# Fitting a minibinder to a Methylocystis plasmid stabilization protein

A surface that mixes aromatic rings, positive charges and exposed backbone poses a chemical problem. Covering the rings favors association, but polar groups that lose their water need new partners. The target here, a plasmid stabilization protein from Methylocystis, presents such a surface to an 84-residue binder with two helices joined by a long loop.

Target sequence: MTRKVAFSNATLRDLDEIFEYLAEQSQDLARARRLLDSILDHLEKIASFSTMFGRPRDELALGLRGFAYKKYVIYLRYEGKSLLVVNILHARRDAQALFGPEGGPSP

Starting binder sequence: MSKERIKRARELIEKIRKAGQEILDELQEKMLERALSAPPGDPGSPSFFDPDPDAAYDLAMKKFIIIDKKLNRIEEELEEEEEQ

In silico complex, binder last:
């Protein structure tokens, strides 16, 4: 079953931050765009699989799963025919601080 | 095909999917370790002598996509047989 990829508002902000960081570091907008596109293309591949990707991270939020891609961890939730991307965070970022009792992601 | 044989076939399909997922999970663990460690090129870095896990992961993903599609076709045939 192929699922449809959906993005939370938090993920949209994460992607903007990632693009800005990459563009600043590389001084090459095309390279920054290509990395962003590779992340998005990878999400479509994951959505095409019959199995659920990522490690369960229920300790962060119920139903949350996370998997590593490049230097990022992609947090997602399987919701029927949709694959909801909840956040995309640099691997060194403290996910506990984001998903903890007072720091949960915005709707 | 009997209902028991169909059930056993489905169980085998799930074992194959699980094995593929375990390989991808191990490669993802190595990518995370590389992301958290010192940059490549430092002889003291764990990643200096390791294979490039991004390339290995990309290859494994491409292969498992093909396998998953074939498993889905087999499952569709099992469903058709159950309906007869």
């Amino acid at each position: 079953m192929t699922r449809k990829v959906a993005f939370s508002n938090a993920t949209l902000r994460d992607l903007d931050e990632i693009f800005e960081y990459l563009a600043e570091q590389s001084q090459d907008l095309a390279r920054a765009r290509r990395l962003l596109d590779s992340i998005l293309d990878h999400l479509e591949k994951i959505a095409s699989f019959s199995t659920m990707f990522g490690r369960p991270r229920d300790e962060l939020a119920l139903g949350l799963r996370g998997f590593a891609y490049k230097k990022y961890v992609i947090y997602l939730r399987y919701e029927g025919k949709s694959l909801l991307v909840v956040n995309i965070l640099h691997a060194r970022r403290d996910a506990q601080a984001l998903f903890g009792p007072e720091g949960g992601p915005s709707p | 095909m009997s209902k028991e044989r169909i059930k056993r076939a489905r169980e085998l399909i799930e074992k194959i999917r699980k094995a593929g997922q375990e390989i991808l999970d191990e490669l993802q663990e190595k990518m995370l370790e590389r992301a958290l460690s010192a940059p490549p090129g430092d002889p003291g870095s764990p990643s200096f002598f390791d294979p490039d896990p991004d390339a290995a992961y990309d290859l494994a993903m491409k292969k498992f996509i093909i396998i998953d599609k074939k498993l889905n076709r087999i499952e569709e045939e099992l469903e058709e047989e159950e309906e007869q």

Every structure and change in binding described here comes from computation, not measurement. Each variant is made from the template, the best design so far, and compared with it.

## Asp58 to Asn and Asp68 to Thr

Q: What happens when the binder's second helix gives up two negative charges?

A: The pair is predicted to be tolerated, and the template stays. Binder position 58 has no lasting partner in either form. Binder Thr68 still rests against target Phe49 but lacks the aspartate's hydrogen bond to the backbone of target Ser50, which suggests that this bond is dispensable.

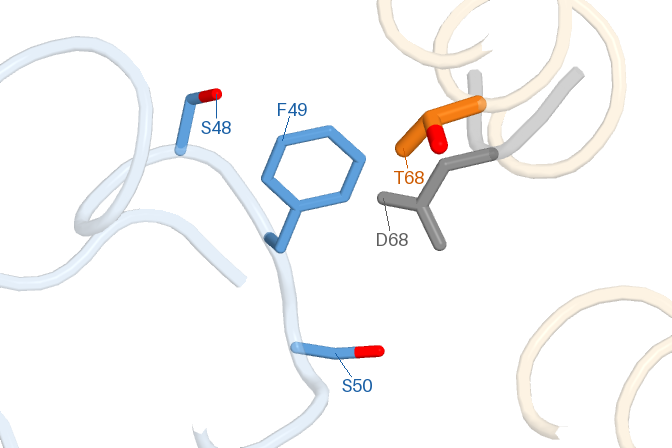
Binder Asp68 to Thr beside target Ser48, Phe49 and Ser50, with the old side chain gray, the new one orange and target residues blue. The close-ups each come from a single predicted structure, whose polar contacts are dashed; a bond that most other predictions lack is treated as absent in the text.

## Ala35 to Leu and Ser37 to Pro

Q: How do leucine and proline fare near the end of the binder's first helix?

A: They are expected to reduce affinity and are dropped. Binder Leu35 reaches target Ala91 as well as Lys71, but the binder shifts, and its residues 36 and 37 lose touch with target Arg92. Proline cannot donate a backbone hydrogen bond and may distort the helix, although the bulkier leucine could also be responsible.

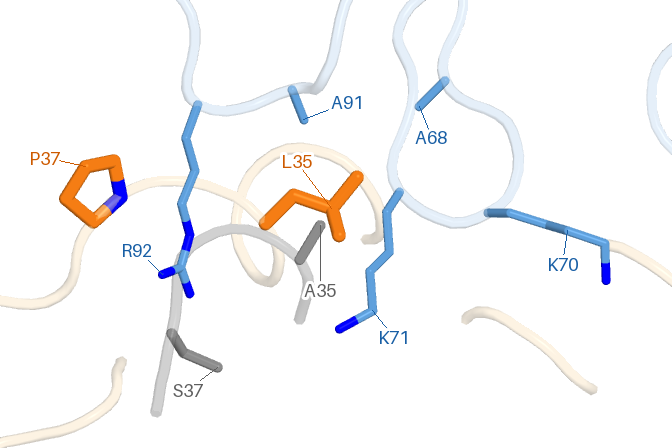
Binder Ala35 to Leu and Ser37 to Pro, with target Lys71, Ala91 and Arg92.

## Asp25 to Glu

Q: Does lengthening an acidic side chain in the first helix by one carbon matter?

A: This mutation is predicted to be advantageous, and the variant becomes the template. Binder Asp25 has no stable contact, whereas Glu25 just reaches target Gly54 and Arg55. The extra length probably brings the carboxylate nearer the positive arginine. Elsewhere, the binder's loop residues Phe48 and Phe49 gain contacts with target Gln25 and Leu35, respectively.

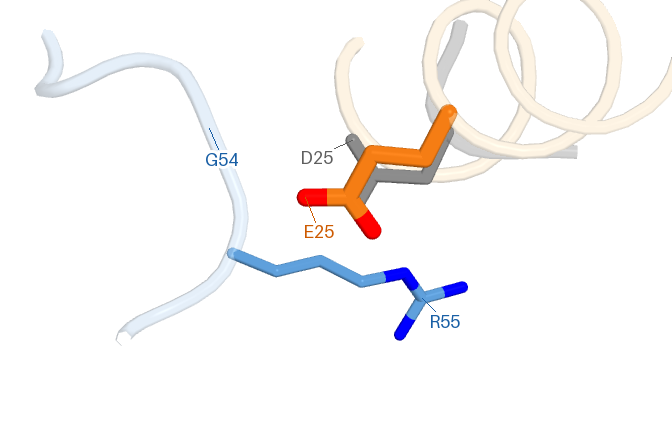
Binder Asp25 to Glu, with target Gly54 and Arg55.

## Ala35 to Gln and Met61 to Asn

Q: What follows when an amide replaces a nonpolar side chain in each helix?

A: The variant is predicted to be severely damaging and is discarded. In the template, binder Ala35 meets target Lys71, and binder Met61 lies against target Phe49. A short, polar asparagine would plausibly cover that ring poorly. However, the variant cannot be placed reliably on the target, so its contacts are unknown and neither mutation can be singled out.

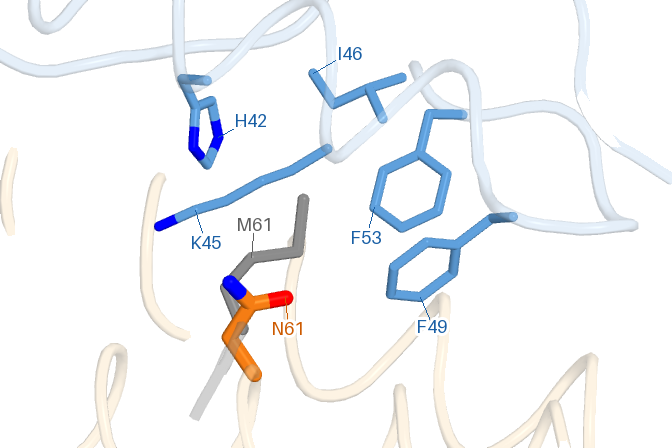
Binder Met61 to Asn, with target His42, Phe49 and Phe53.

## Gln21 to Val and Ala38 to Ser

Q: Suppose the first helix gains a nonpolar side chain and the loop a hydroxyl group. What results?

A: Affinity is expected to be enhanced, and both mutations enter the template. Binder Gln21 hydrogen-bonds to target Thr51 and the Met52 backbone, while Val21 instead nestles against target Thr51 and Phe53. Binder Ser38 only grazes target Arg92, with which the alanine makes a backbone hydrogen bond. Burying nonpolar surface may outweigh the lost bonds, though the two mutations are not tested separately.

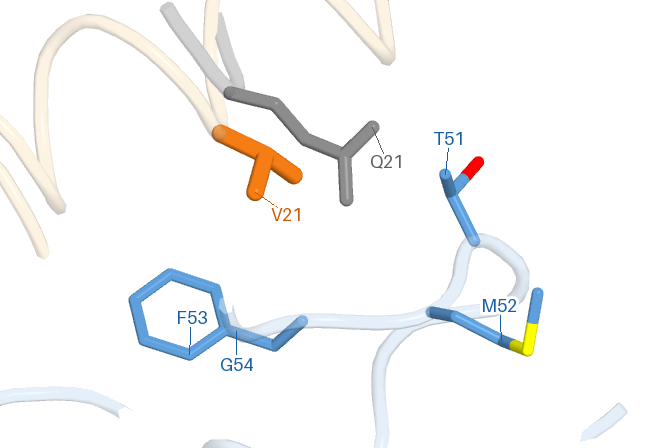
Binder Gln21 to Val, with target Thr51, Met52 and Phe53.

## Glu29 to Lys

Q: What does reversing this charge in the first helix do?

A: The reversal is predicted to be deleterious, so glutamate stays. Binder Glu29 forms a salt bridge with target Arg55, whereas Lys29 finds no lasting partner. The likely cost is the lost attraction, since lysine and arginine are both positive.

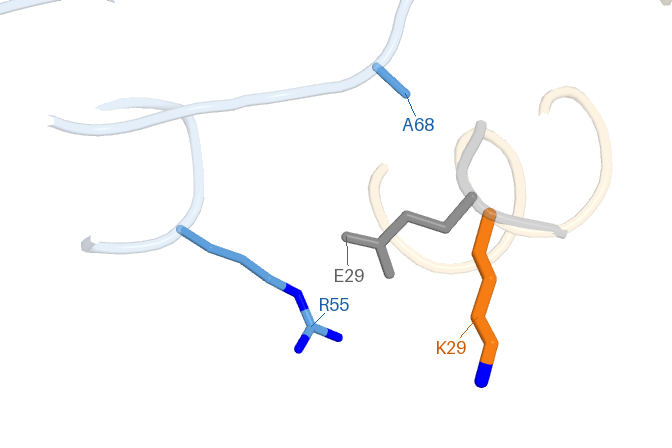
Binder Glu29 to Lys, with target Arg55 and Ala68.

## Glu25 to Asp and Ser38 to Pro

Q: How does the shorter acid fare when it returns alongside a proline in the loop?

A: This combination is expected to reduce affinity sharply and is not kept. In the current template, binder Glu25 forms a salt bridge with target Arg55 and a hydrogen bond to the backbone of target Gly54; Asp25 merely brushes those residues. Binder Pro38 loses the serine's light touch on target Arg92, and the binder shifts. Reach again seems important at position 25, though proline may add to the loss.

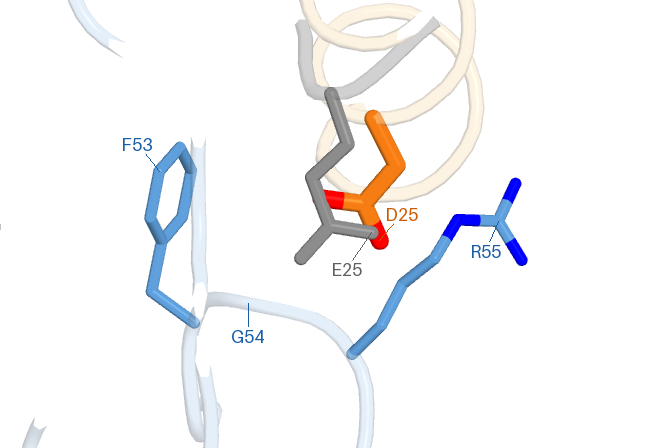
Binder Glu25 to Asp, with target Phe53, Gly54 and Arg55.

## Phe49 to Met and Ile65 to Val

Q: What is the effect of smaller hydrophobic side chains in the loop and second helix?

A: It is predicted to be damaging, and the template is unchanged. The binder's Phe49 sits among target Leu22, Ser26, Arg31, Ala32 and Leu35, while Met49 holds none of them steadily. Binder Val65 keeps the isoleucine's contact with the target's own Phe49 but loses target Lys45. Either loss of packing could contribute.

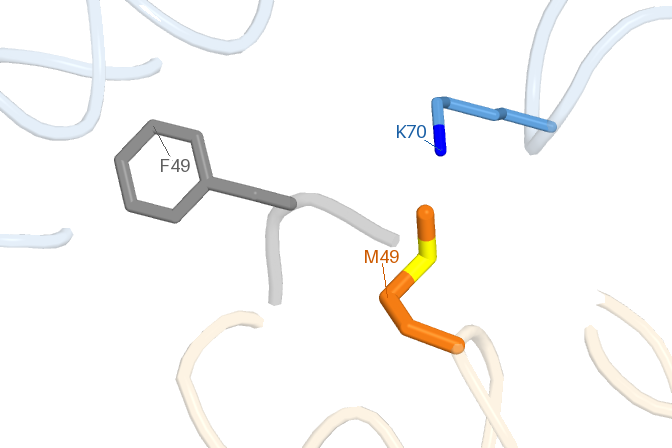
Binder Phe49 to Met, with target Lys70 and the old binder superimposed on the new pose.

## Glu25 to Asn and Leu32 to Glu

Q: What if the first helix loses a negative charge at one position and gains one two turns along?

A: A large reduction in affinity is expected, and the variant is set aside. Binder Asn25 retains the hydrogen bond to the target Gly54 backbone but cannot form a salt bridge with target Arg55. Binder Leu32 touches target Ala68, Lys71 and Ala91, of which Glu32 keeps only Ala68. The variant probably pays both for the broken ion pair and for placing charge against nonpolar surface.

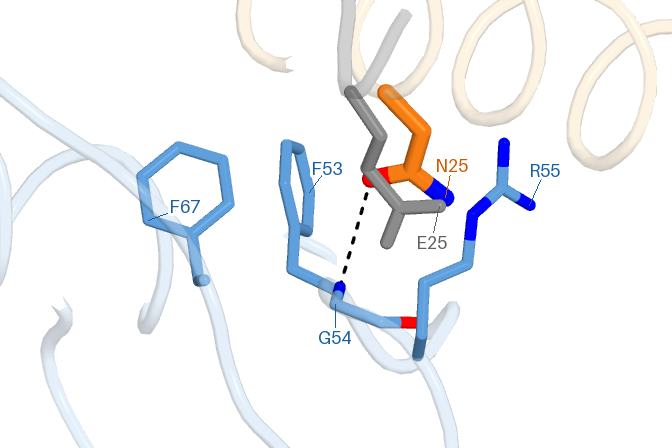
Binder Glu25 to Asn, with target Gly54, Arg55 and Phe67.

## Gln28 to Ala and Phe48 to Tyr

Q: What comes of trimming a first-helix side chain while adding a hydroxyl to a ring in the loop?

A: The outcome is predicted to be neutral, so the template stands. Binder Ala28 lies against target Phe67 and Ala68, without the glutamine's hydrogen bond to the target Lys70 backbone. Binder Tyr48 loses the phenylalanine's hold on target Leu22, Gln25, Ser26 and Lys71. The contacts do not explain why these losses cost so little.

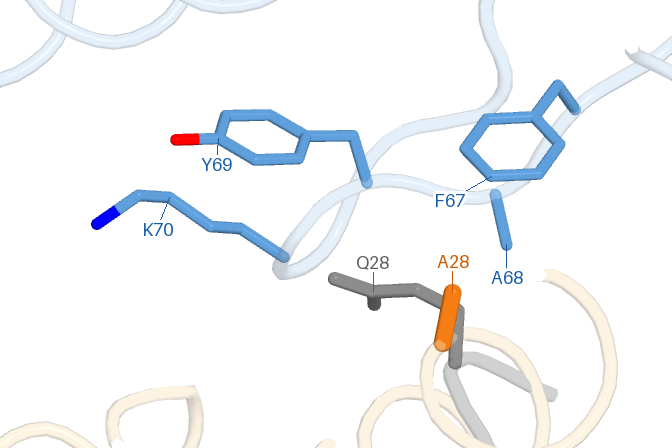
Binder Gln28 to Ala, with target Phe67, Ala68, Tyr69 and Lys70.

## Val21 to Ile and Leu32 to Ile

Q: How does isoleucine serve at two hydrophobic positions of the first helix?

A: Together the mutations are predicted to be strongly deleterious, and neither is retained. Binder Ile21 adds a contact with target Phe49, but binder Ile32 loses target Lys71, and binder Glu25 parts from target Gly54. Extra bulk at position 21, or branching nearer the backbone at 32, may alter how the helix sits.

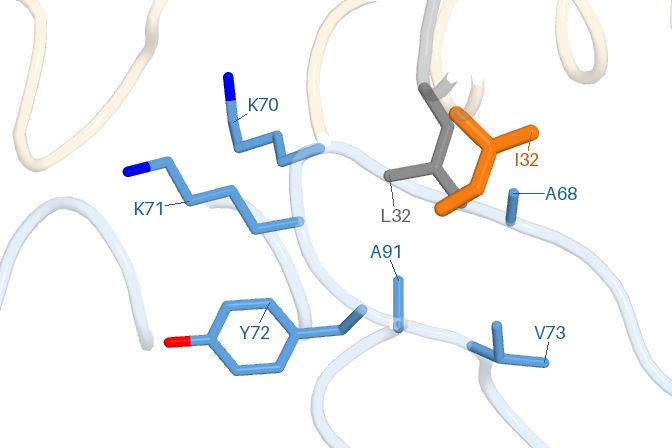
Binder Leu32 to Ile, with target Ala68, Lys71 and Ala91.

## Arg17 to Gly and Glu29 to Asp

Q: What happens when one first-helix side chain is removed and another shortened?

A: Affinity is expected to stay about level, and the template is kept. Binder Gly17 lacks the arginine's hydrogen bond to target Ser50 and only skims target Thr51. Binder Asp29 preserves the salt bridge with target Arg55. Read alongside the lysine variant, this suggests that charge matters more than length at position 29.

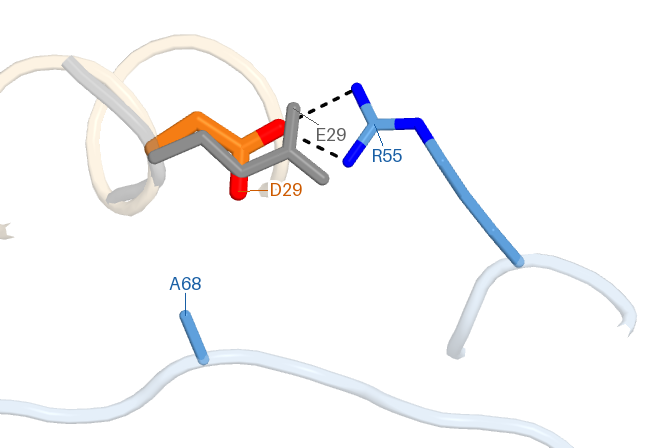
Binder Glu29 to Asp, with target Arg55 and Ala68.

## Lys18 to Arg and Asp68 to Asn

Q: What about exchanging one base for another in the first helix, and an acid for its amide in the second?

A: The pair is predicted to be beneficial and joins the template. Binder Lys18 has no regular partner, but Arg18 hydrogen-bonds to the backbone of target Met52, despite lying near the similarly charged target Arg65. Binder Asn68 rests on target Phe49, as the aspartate does. The gain may come from the new bond, from removing a charge beside the ring, or from both.

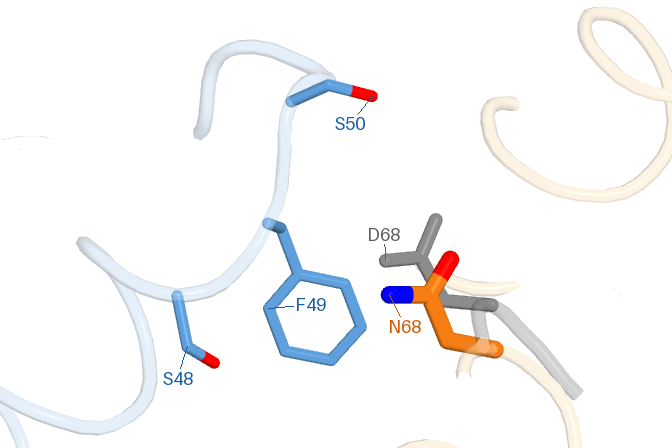
Binder Asp68 to Asn, with target Ser48, Phe49 and Ser50.

## Ile65 to Tyr

Q: How does an aromatic side chain compare with a branched aliphatic one in the second helix?

A: Tyrosine is expected to reduce affinity, so isoleucine remains. Binder Ile65 contacts target Lys45 and Phe49, whereas Tyr65 keeps only Lys45. The long, flat side chain apparently fits less well beside the target's ring.

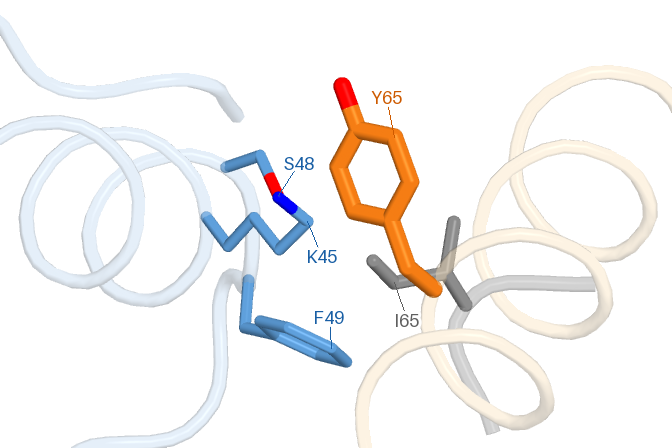
Binder Ile65 to Tyr, with target Lys45, Ser48 and Phe49.

## Glu25 to Arg and Leu32 to Met

Q: What does the first helix make of a charge reversal combined with a more flexible hydrophobic residue?

A: This variant is predicted to be damaging and is not carried forward. Binder Arg25 puts a positive charge beside target Arg55, giving up the salt bridge and the bond to the target Gly54 backbone. Binder Met32 reaches further than leucine, adding target Ala68, Tyr72 and Val73. Any benefit from that packing seems to be outweighed by the changes at position 25.

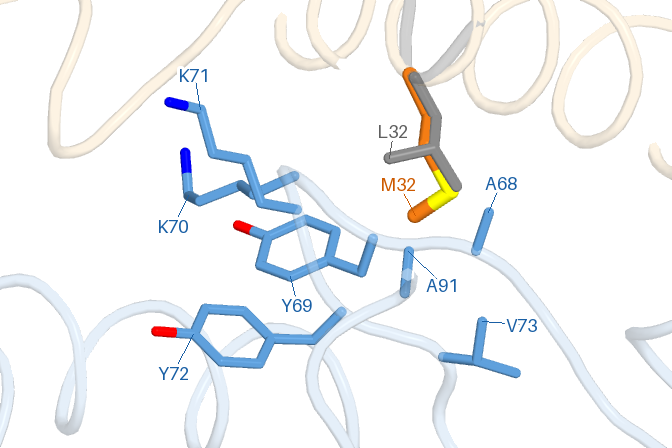
Binder Leu32 to Met, with target Ala68, Lys71, Tyr72, Val73 and Ala91.

## Met31 to Val and Pro43 to Ile

Q: How do branched side chains fare at these positions in the first helix and loop?

A: The prediction is that they are deleterious, leaving the template as it is. Binder Val31 gains a contact with target Lys70 that methionine lacks, while binder Ile43 loses the proline's contact with target Gln25. The binder moves, and its Glu25 no longer forms a salt bridge with target Arg55. Proline may help shape the loop, and valine is a poorer helix former than methionine, so either mutation could be the cause.

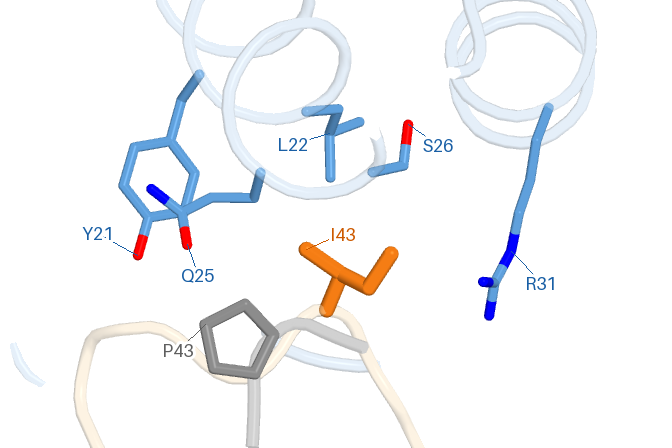
Binder Pro43 to Ile, with target Leu22, Gln25 and Ser26 and the old binder superimposed on the new pose.

## The resulting design

The best design carries Lys18 to Arg, Gln21 to Val, Asp25 to Glu, Ala38 to Ser and Asp68 to Asn. Together they are expected to enhance affinity greatly over the starting binder, and the interface is modelled with confidence.

Final binder sequence: MSKERIKRARELIEKIRRAGVEILEELQEKMLERALSSPPGDPGSPSFFDPDPDAAYDLAMKKFIIINKKLNRIEEELEEEEEQ

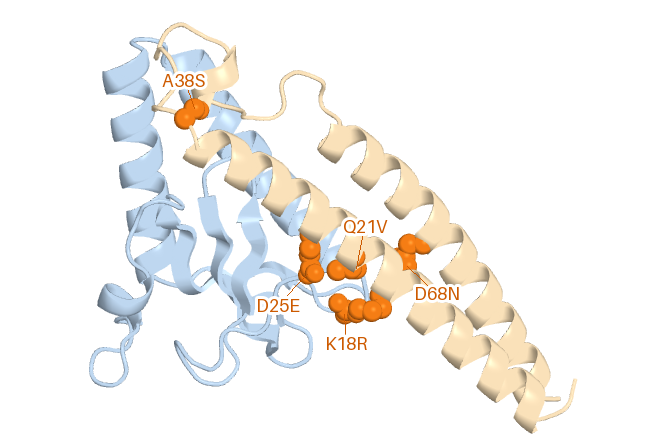
The whole final complex, with the target pale blue, the binder pale orange and side chains that differ from the start as orange spheres.

## What this target wants from a binder

The predictions favor negative charge facing target Arg55. Binder position 25 does best with glutamate, which also reaches the target Gly54 backbone, while position 29 appears to accept either acid. Arginine at binder position 18, bonding to the target Met52 backbone, is favored together with a neutral asparagine at 68.

Around these polar contacts, the models favor closely fitted hydrophobic side chains. Binder Val21, Leu24, Met61, Phe64 and Ile65 cover the patch formed by target Phe49 and Phe53. Binder Leu32 meets target Lys71 and Ala91, and the binder's Phe49 lies against target Leu22 and Leu35.

Single mutations argue against lysine at binder position 29 and tyrosine at 65. Paired mutations, where the cause is less certain, argue against a short or positive residue at 25, a small polar one at 61, new prolines at 37 or 38, and replacing binder Leu32, Pro43 or Phe49.